# Reading the interface of a minibinder against a DUF7736 protein

The starting design is a helical minibinder of 81 residues, modelled against a DUF7736 domain-containing protein, or possibly one domain of it.

Starting binder: SPSDLYYLILIVLLMVEMNASEDEILKMAERIGEKYDIDQDIVDEVKSLVREYFEEGESLDKLKDKLFELRYENYGVFRFI

Target: MNWKMTMEQLTQEQAIAFHDSGAWKQMGIRERAVFQMAQDRLCMPFSEFHKACEEVLGRPVYTHEFGMNRDGLQAELEGKAKAPTLEEILAMLPAEKTVVLMHNGE

Here is the predicted structure of the unmutated complex.
């Protein structure tokens, strides 16, 4: 068995139980980020996952990066990629361009 | 579908993070719900959570948690798949 970041996926029932029991609280900050990033299902409050990622990466992380650039975030957590620029982050959602234009109007 | 709801949540949160008005966010939520045929009850719940955030002064963290709990409760998935 390979212990690398190929993590066995929690079932829906297991993910709910892990989330609701607070088992994630026993994890350190990097462990929370890495564990949740490797799961298909949310197994801790999103805000805790988000905060853990920001602490590890040392930068603000927009919520849409998790859906639109998940592999990039994972590579960044592993030290294999640089942080994207703000322009790159804002461009990730071209289908709803109105949202992007609003953000450029700071 | 769980992917469509995830997309709706991401767009809503992006708009909040970038200082869109409540009205703009509610209209976009309805538009995305219609475009992707998301259950109206779910769309209405997303809109209700957005209203609480703006009108009751909830923290952004609480809005994020509630939105993802809604998806989690309905589908149990975090990724688009």
């Amino acid at each position: 068995m390979n212990w690398k970041m190929t993590m066995e996926q929690l079932t829906q029932e297991q993910a709910i139980a892990f989330h609701d029991s607070g088992a994630w609280k026993q994890m350190g900050i990097r462990e929370r980020a890495v564990f949740q990033m490797a799961q298909d299902r949310l197994c801790m409050p999103f805000s805790e996952f988000h905060k853990a990622c920001e602490e590890v990466l040392g930068r603000p992380v927009y919520t849409h990066e998790f859906g639109m650039n998940r592999d990039g975030l994972q590579a960044e957590l592993e030290g294999k990629a640089k942080a994207p620029t703000l322009e790159e982050i804002l461009a990730m959602l071209p289908a709803e361009k109105t949202v992007v234009l609003m953000h450029n109007g700071e | 579908s769980p992917s469509d709801l995830y997309y709706l949540i991401l767009i809503v949160l992006l708009m909040v993070e970038m200082n869109a008005s409540e009205d703009e966010i509610l209209k976009m939520a309805e538009r995305i719900g219609e475009k992707y045929d998301i259950d109206q009850d779910i769309v209405d719940e997303v809109k209700s959570l957005v209203r609480e955030y703006f009108e009751e002064g909830e923290s952004l963290d609480k809005l994020k948690d509630k939105l993802f709990e809604l998806r989690y409760e309905n589908y149990g998935v975090f990724r688009f798949i």

The binder's first helix lies along target Tyr62, Thr63 and His64, and its fourth meets target Phe46, Ser47 and His50. Its tail loop sets Phe78 among target Arg41, Leu42, Phe46 and Phe49.

Every structure and outcome here reflects a computed view of the interface, not a laboratory measurement. Each candidate makes swaps in the binder and is compared with the reference, the best design so far.

## Candidate 1

In which direction do leucine 14 to lysine, tyrosine 72 to aspartate and phenylalanine 78 to glutamate push predicted binding? The old residues meet target Tyr62, His64 and Leu93; Ile16; and the Phe46 pocket, respectively.

Sharply downward, with no reliable pose. Each swap puts charge against a largely nonpolar surface, so any could be responsible.

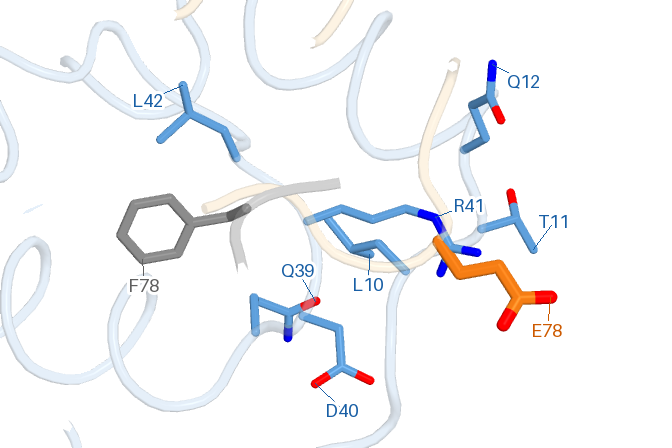
Phenylalanine 78 to glutamate, overlaid near target Asp40, Arg41 and Leu42, with the old side chain gray, the new orange and the target blue. Only one of the repeated predictions is pictured each time, with dashes for its possible hydrogen bonds; the text goes by what most predictions agree on, which may be fewer bonds.

## Candidate 2

Are tyrosine 7 to phenylalanine, leucine 14 to isoleucine and methionine 18 to leucine predicted to hurt binding? Tyr7 touches target Met68 and hydrogen-bonds to Glu96, while the other two share target Tyr62.

Yes, badly, and the binder cannot be placed with confidence. Losing the hydroxyl or adding branching at 14 may matter, but the cause is unresolved.

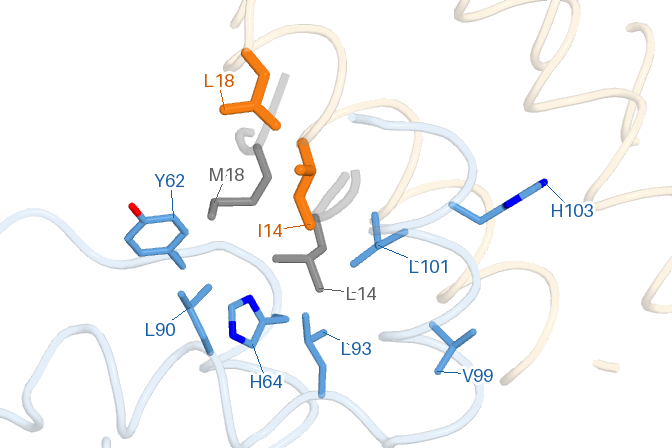
Leucine 14 to isoleucine and methionine 18 to leucine near target Tyr62, His64 and Leu93.

## Candidate 3

How does arginine 79 to lysine look for binding? This tail arginine forms a salt bridge with target Asp40 but sits near the like-charged Arg70.

Unremarkable: predicted binding is about unchanged, and the reference stays. Lysine only grazes Asp40, suggesting that the bridge contributes little overall.

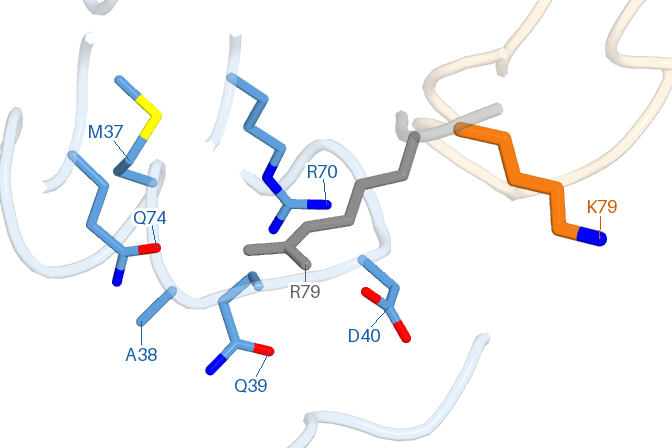
Arginine 79 to lysine near target Asp40 and Arg70.

## Candidate 4

Do leucine 10 to phenylalanine, methionine 18 to leucine and tyrosine 75 to aspartate favor or disfavor binding? Leu10 rests on target Thr63 and His64, Met18 on Tyr62, and Tyr75 has no lasting partner.

They favor predicted binding, and this becomes the reference. Phe10 also reaches target Gly67, Leu18 makes only light contacts, and Asp75 remains unpaired. Binder Asp61 gains a salt bridge to target Lys51. The wider reach and the bridge may help, but no swap can be credited alone.

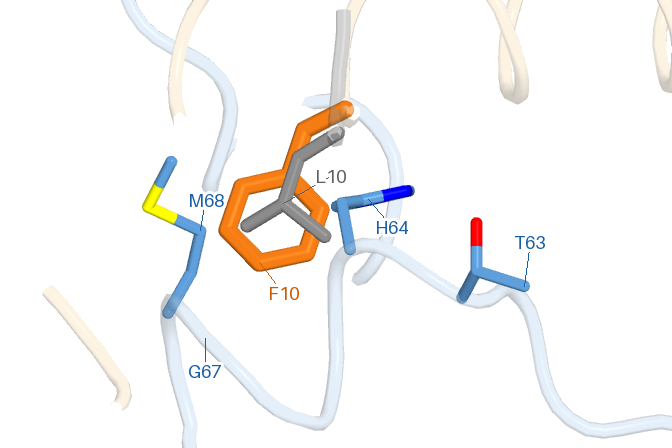
Leucine 10 to phenylalanine near target Thr63, His64 and Gly67.

## Candidate 5

Would glycine 76 to asparagine compromise the binder's hold? This loop glycine just brushes target Gln12 and Arg41.

Unlikely; the predicted hold stays about the same, and the reference is kept. Asn76 hydrogen-bonds to the backbone of target Leu42, but the bridge to Lys51 disappears, perhaps offsetting the gain.

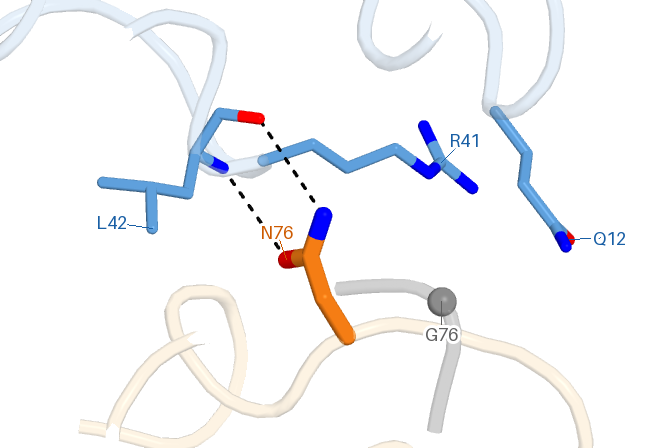
Glycine 76 to asparagine near target Gln12, Arg41 and Leu42.

## Candidate 6

Does tyrosine 7 to glycine leave binding better or worse than in the reference? The ring now lies against target Met68 and Pro94.

Worse, by prediction. Glycine hardly reaches target Lys97. The swap probably costs both nonpolar contact and some stability in the first helix.

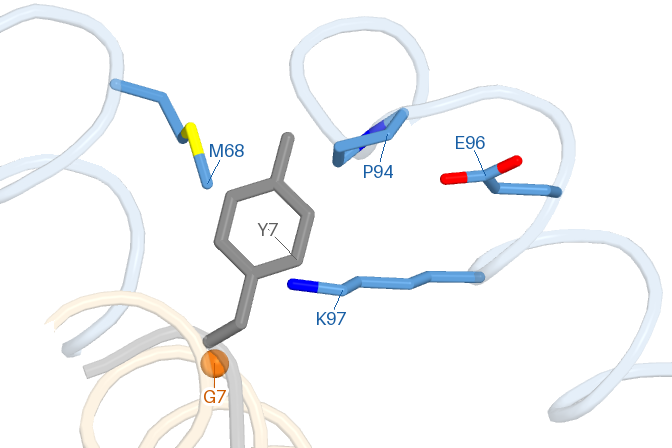
Tyrosine 7 to glycine near target Met68, Pro94 and Lys97.

## Candidate 7

Which way do isoleucine 11 to tryptophan, arginine 31 to phenylalanine and phenylalanine 78 to tyrosine move predicted binding? Ile11 contacts target Pro94 and Glu96, Arg31 skims Val99, and Phe78 fills its pocket.

Steeply downward. The binder shifts, with Trp11 meeting target Leu93 and Phe31 meeting Leu101. Tyr78 makes a backbone hydrogen bond to target Leu42 but loses the pocket packing, which may outweigh the new contacts.

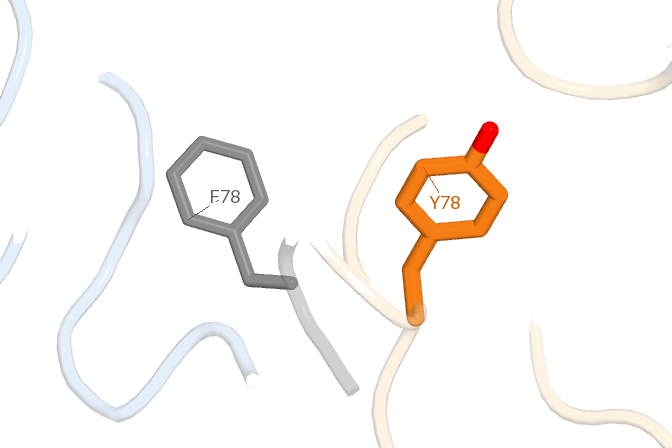
Phenylalanine 78 to tyrosine in overlay, with no target residue close enough to draw.

## Candidate 8

Are leucine 18 to phenylalanine, aspartate 65 to histidine and phenylalanine 78 to methionine expected to hurt binding? Leu18 lightly touches target Tyr62, Asp65 hydrogen-bonds to Ser47, and Phe78 sits against Phe46 and Phe49.

Yes, severely, and no dependable pose emerges. Removing both a polar anchor and an aromatic one is a plausible cause, though the larger residue at 18 may contribute.

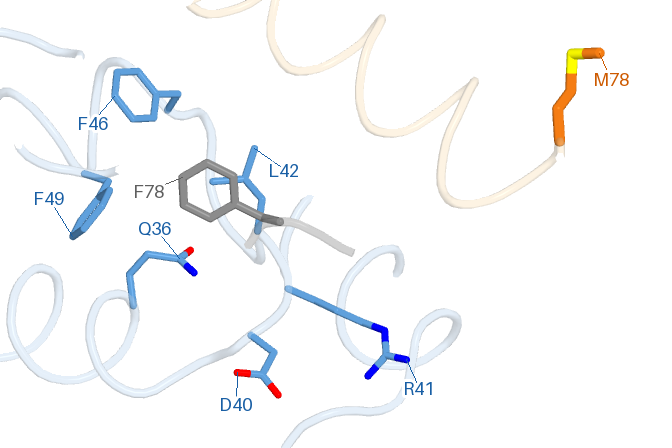
Phenylalanine 78 to methionine, overlaid near target Leu42, Phe46 and Phe49.

## Candidate 9

How do phenylalanine 10 to glutamine, aspartate 61 to histidine and phenylalanine 68 to tyrosine look for binding? The old residues respectively cover target Thr63, His64 and Gly67, pair with Lys51, and touch Phe46.

Very poor: predicted binding falls far, and the placement is uncertain. Two nonpolar contacts become more polar and a negative charge vanishes, any of which could matter.

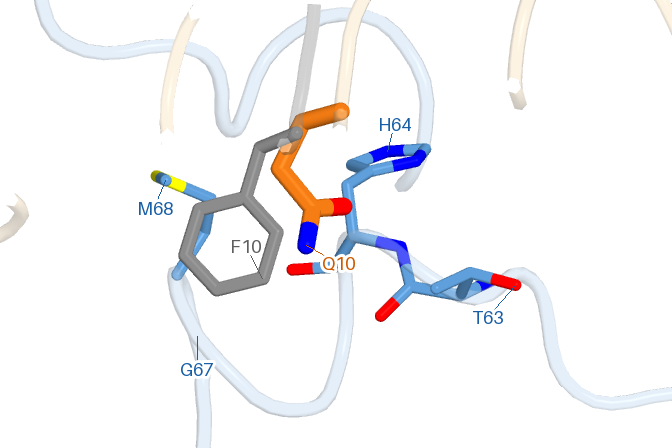
Phenylalanine 10 to glutamine near target Thr63, His64 and Gly67.

## Candidate 10

Does leucine 14 to glycine favor or disfavor binding? The leucine nestles against target Tyr62 and Leu93.

It favors predicted binding and becomes the reference. Gly14 scarcely touches the target, but the binder resettles: Glu17 packs against target Thr63, and Leu18 against Tyr62 and Leu90. Although glycine usually weakens helices, removing bulk here seems to let its neighbors seat better.

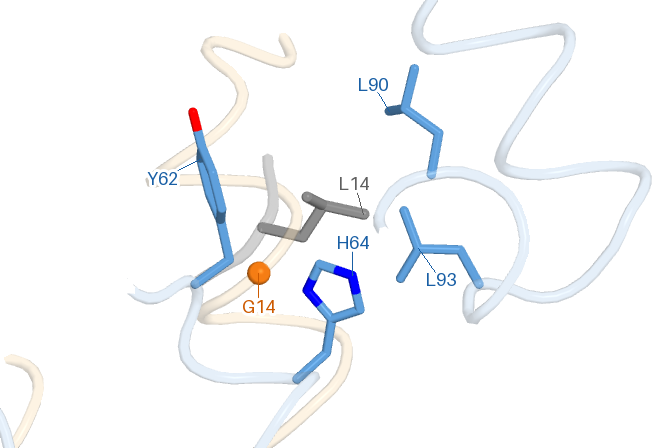
Leucine 14 to glycine near target Tyr62, His64 and Leu93.

## Candidate 11

Would glutamate 24 to arginine, phenylalanine 68 to leucine and arginine 79 to valine loosen the hold? Glu24 hydrogen-bonds to target Asn104, Phe68 spans Leu42, Phe46 and Thr63, and Arg79 grazes Leu42.

Yes, the predicted hold weakens greatly. In a shifted pose, Arg24 finds no steady partner, Leu68 keeps only target Phe46, and Val79 meets Asp40. The lost bond and reduced coverage are both suspects.

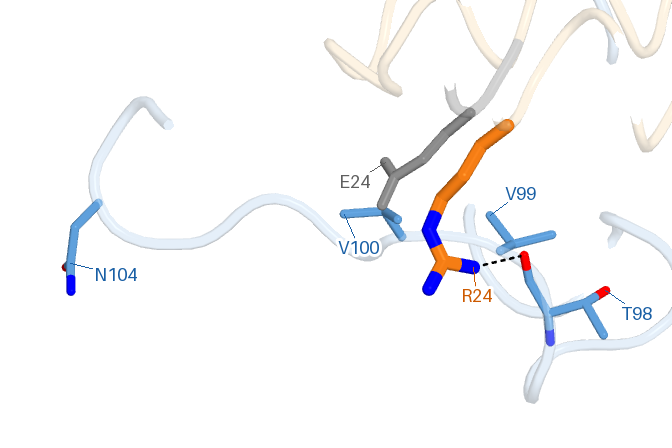
Glutamate 24 to arginine near target Val100 and Asn104.

## Candidate 12

Do leucine 18 to asparagine, asparagine 19 to glycine and aspartate 75 to tyrosine leave binding better or worse? Leu18 lies among target Tyr62, Leu90 and Leu101; the two loop residues have no steady contacts.

Far worse, as predicted, with no trustworthy pose. A small amide probably suits that oily patch poorly, although the loop swaps cannot be cleared.

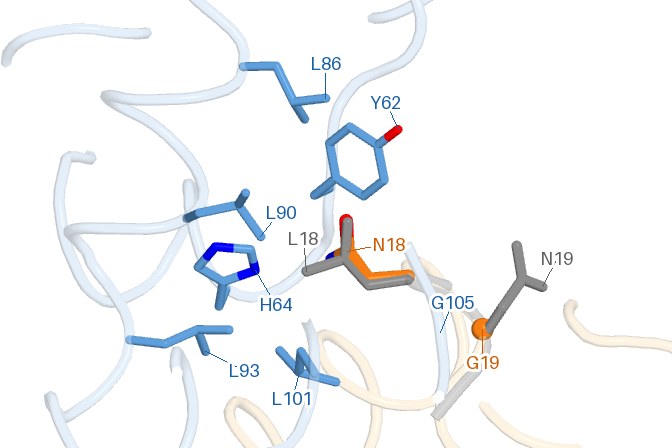
Leucine 18 to asparagine and asparagine 19 to glycine, overlaid near target Tyr62, Leu90 and Leu101.

## Candidate 13

Where do tyrosine 7 to arginine, glycine 14 to leucine and leucine 18 to threonine send predicted binding? Tyr7 touches target Met68, Gly14 skims Thr63 and His64, and Leu18 occupies the Tyr62 patch.

A long way down. Arg7 has no steady contact, Leu14 meets target Leu93 and Lys97, and Thr18 keeps only Leu101. The binder moves and Glu17 comes away from target Tyr62 and Thr63, suggesting that the helix's improved seating is undone.

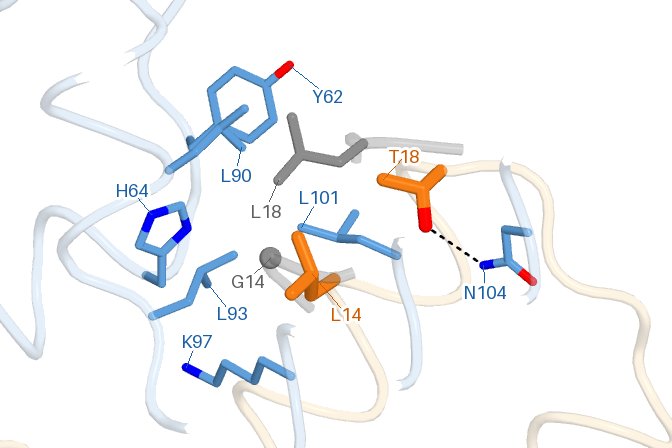
Leucine 18 to threonine and glycine 14 to leucine near target Tyr62, Leu93 and Leu101.

## Candidate 14

Is leucine 18 to phenylalanine, on its own, predicted to hurt binding? The leucine contacts target Tyr62, Leu90 and Leu101.

Yes, heavily. The ring reaches further, to target His64, Leu86 and Ile89, but the pose changes and binder Phe68 loses target Leu42. Extra bulk here apparently disturbs the fit elsewhere.

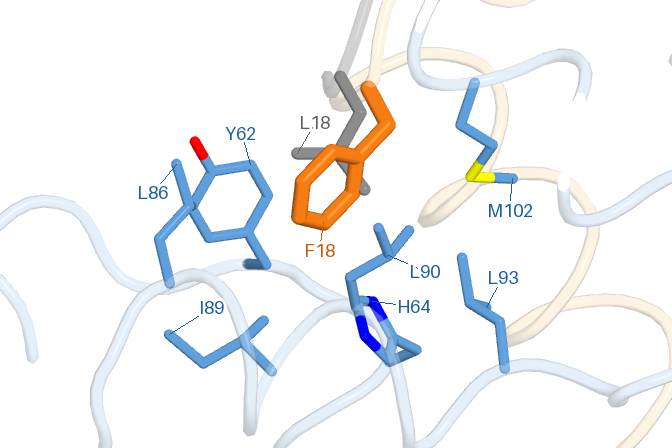
Leucine 18 to phenylalanine near target Tyr62, Leu86, Ile89 and Leu90.

## Candidate 15

How do phenylalanine 10 to threonine, glutamate 17 to isoleucine and phenylalanine 68 to glycine look for binding? All three old residues touch target Thr63, and Glu17 hydrogen-bonds to its side chain and backbone.

Very poor; predicted binding deteriorates sharply. Each replacement makes only glancing contact, so the loss probably reflects a dismantled grip around Thr63.

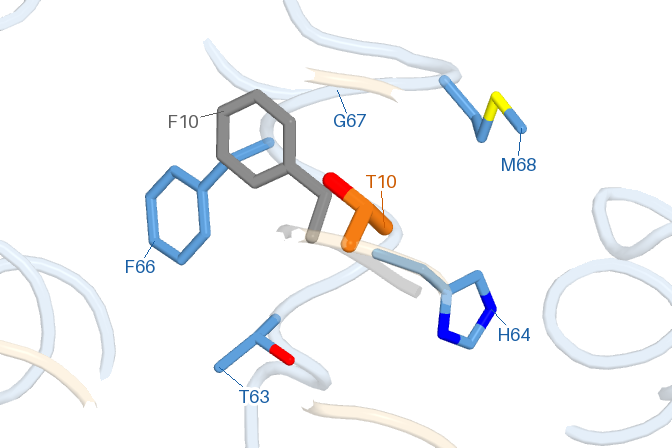
Phenylalanine 10 to threonine near target Thr63, Phe66 and Gly67.

## Candidate 16

Do phenylalanine 10 to leucine, asparagine 19 to lysine and methionine 28 to glutamine favor or disfavor binding? Phe10 covers target Thr63, Phe66 and Gly67, Asn19 has no steady partner, and Met28 leans on Lys97.

They favor predicted binding, giving a new reference. Leu10 meets target Thr63 and His64, Lys19 stays unpaired, and Gln28 just brushes the loop around Glu96. These contacts do not explain the gain.

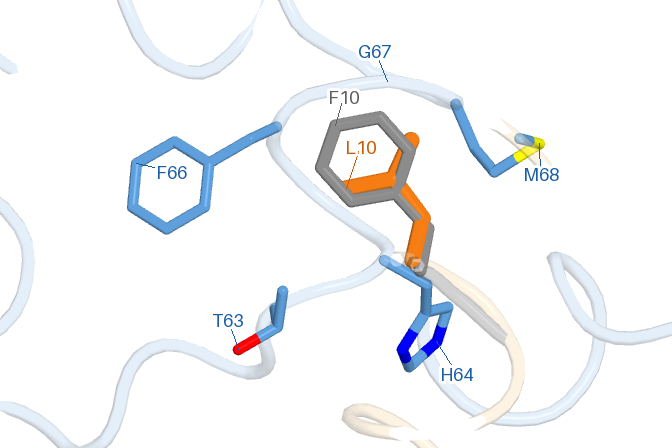
Phenylalanine 10 to leucine near target Thr63, His64 and Phe66.

## Candidate 17

Would leucine 18 to phenylalanine, glycine 76 to histidine and phenylalanine 78 to valine compromise the hold? Leu18 touches target Tyr62 and Leu90, Gly76 shares a backbone hydrogen bond with Leu42, and Phe78 occupies its pocket.

Yes, the predicted hold suffers greatly. Phe18 spreads across more of its patch, while His76 and Val78 lose steady contact. The disengaged tail probably adds to the penalty already seen for Phe18.

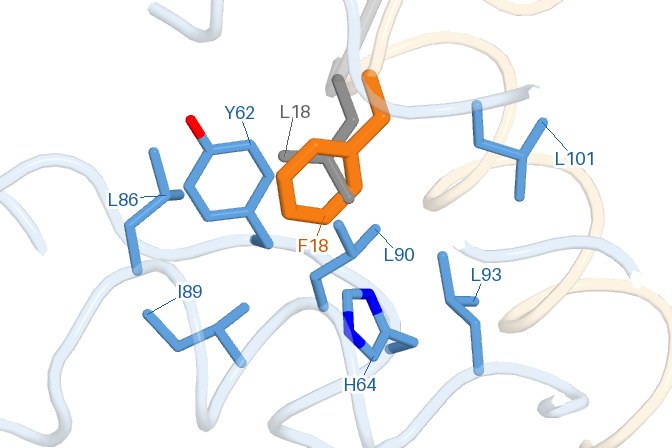
Leucine 18 to phenylalanine near target Tyr62, Leu90 and Leu93.

## Candidate 18

Does leucine 18 to glutamine leave binding better or worse? The leucine rests on target Tyr62 and Leu90.

Much worse, in the prediction. Gln18 only skims target Val100 and Leu101, and as the binder shifts, Leu13 loses target Thr63 and Glu17 loses Tyr62. With size roughly preserved, polarity is the likely problem.

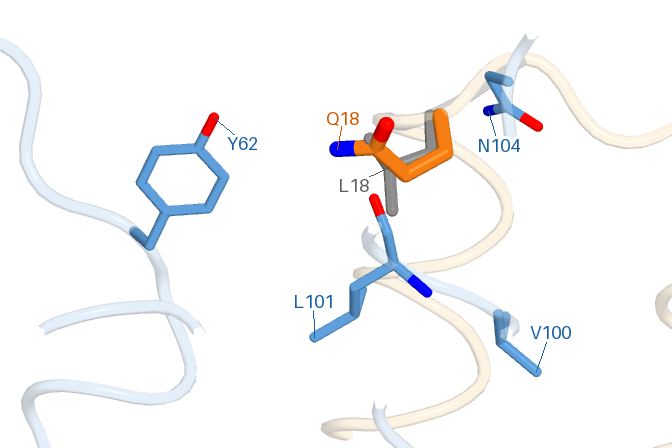
Leucine 18 to glutamine, overlaid near target Tyr62, Val100 and Leu101.

## Candidate 19

In which direction do leucine 10 to phenylalanine, isoleucine 11 to methionine and glutamate 17 to glutamine push predicted binding? Leu10 touches target Thr63 and His64, Ile11 touches Leu93 and Pro94, and Glu17 hydrogen-bonds to Thr63.

Strongly downward. Phe10 and Met11 broaden their contacts and Gln17 keeps the hydrogen bonds, but binder Asp61 loses target Lys51 and binder Asp65 loses the Phe46 backbone. Added bulk may unsettle the fourth helix, though Phe10 worked in earlier references and the cause is uncertain.

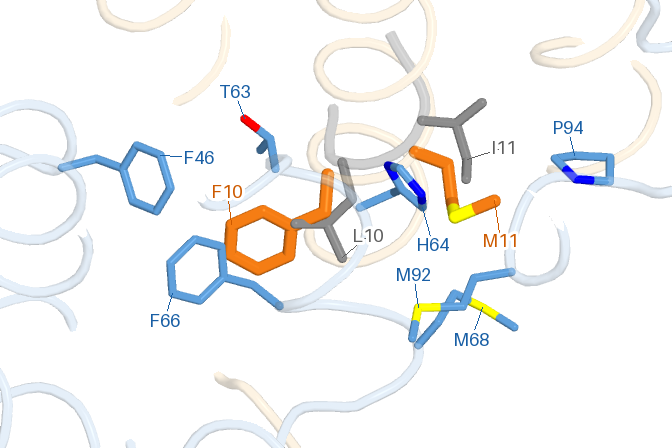
Leucine 10 to phenylalanine and isoleucine 11 to methionine near target Thr63, Met68 and Pro94.

## The resulting design

Candidate 16 is the best overall, with a confidently modelled interface and predicted binding far better than the start. It carries Gly14, Leu18, Lys19, Gln28 and Asp75, with position 10 back to leucine.

Its sequence: SPSDLYYLILIVLGMVELKASEDEILKQAERIGEKYDIDQDIVDEVKSLVREYFEEGESLDKLKDKLFELRYENDGVFRFI

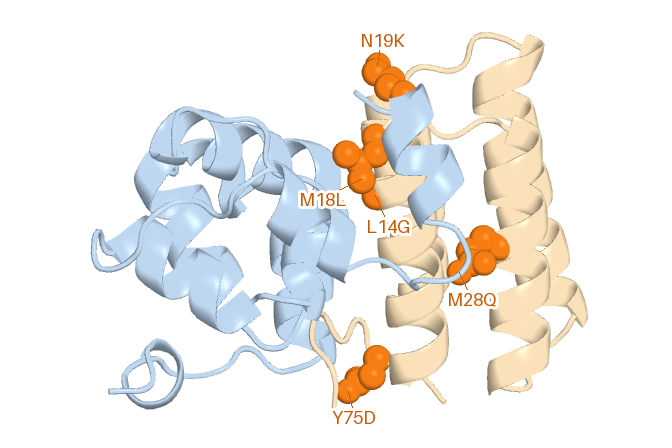
The final complex, with the target pale blue, the binder pale orange and side chains that differ from the start as orange spheres.

## What this target wants

On the binder's first helix, the predictions favor Tyr7 against target Met68, a hydrophobic residue at 10, room at 14, and Glu17 bonded to target Thr63. Leucine suits position 18, beside target Tyr62 and Leu90, where both a larger ring and a polar amide fare much worse.

They also favor keeping binder Phe68 and Phe78 against target Leu42 and Phe46, and binder Asp61 and Asp65 facing target Lys51 and Ser47, although these positions were changed only in combinations. The tail tolerates asparagine at 76 or lysine at 79.

Avoid stripping the aromatic anchors, putting charge on nonpolar patches, or adding bulk simply to touch more surface. In these models, how the whole binder seats appears to matter more than the reach of any one side chain.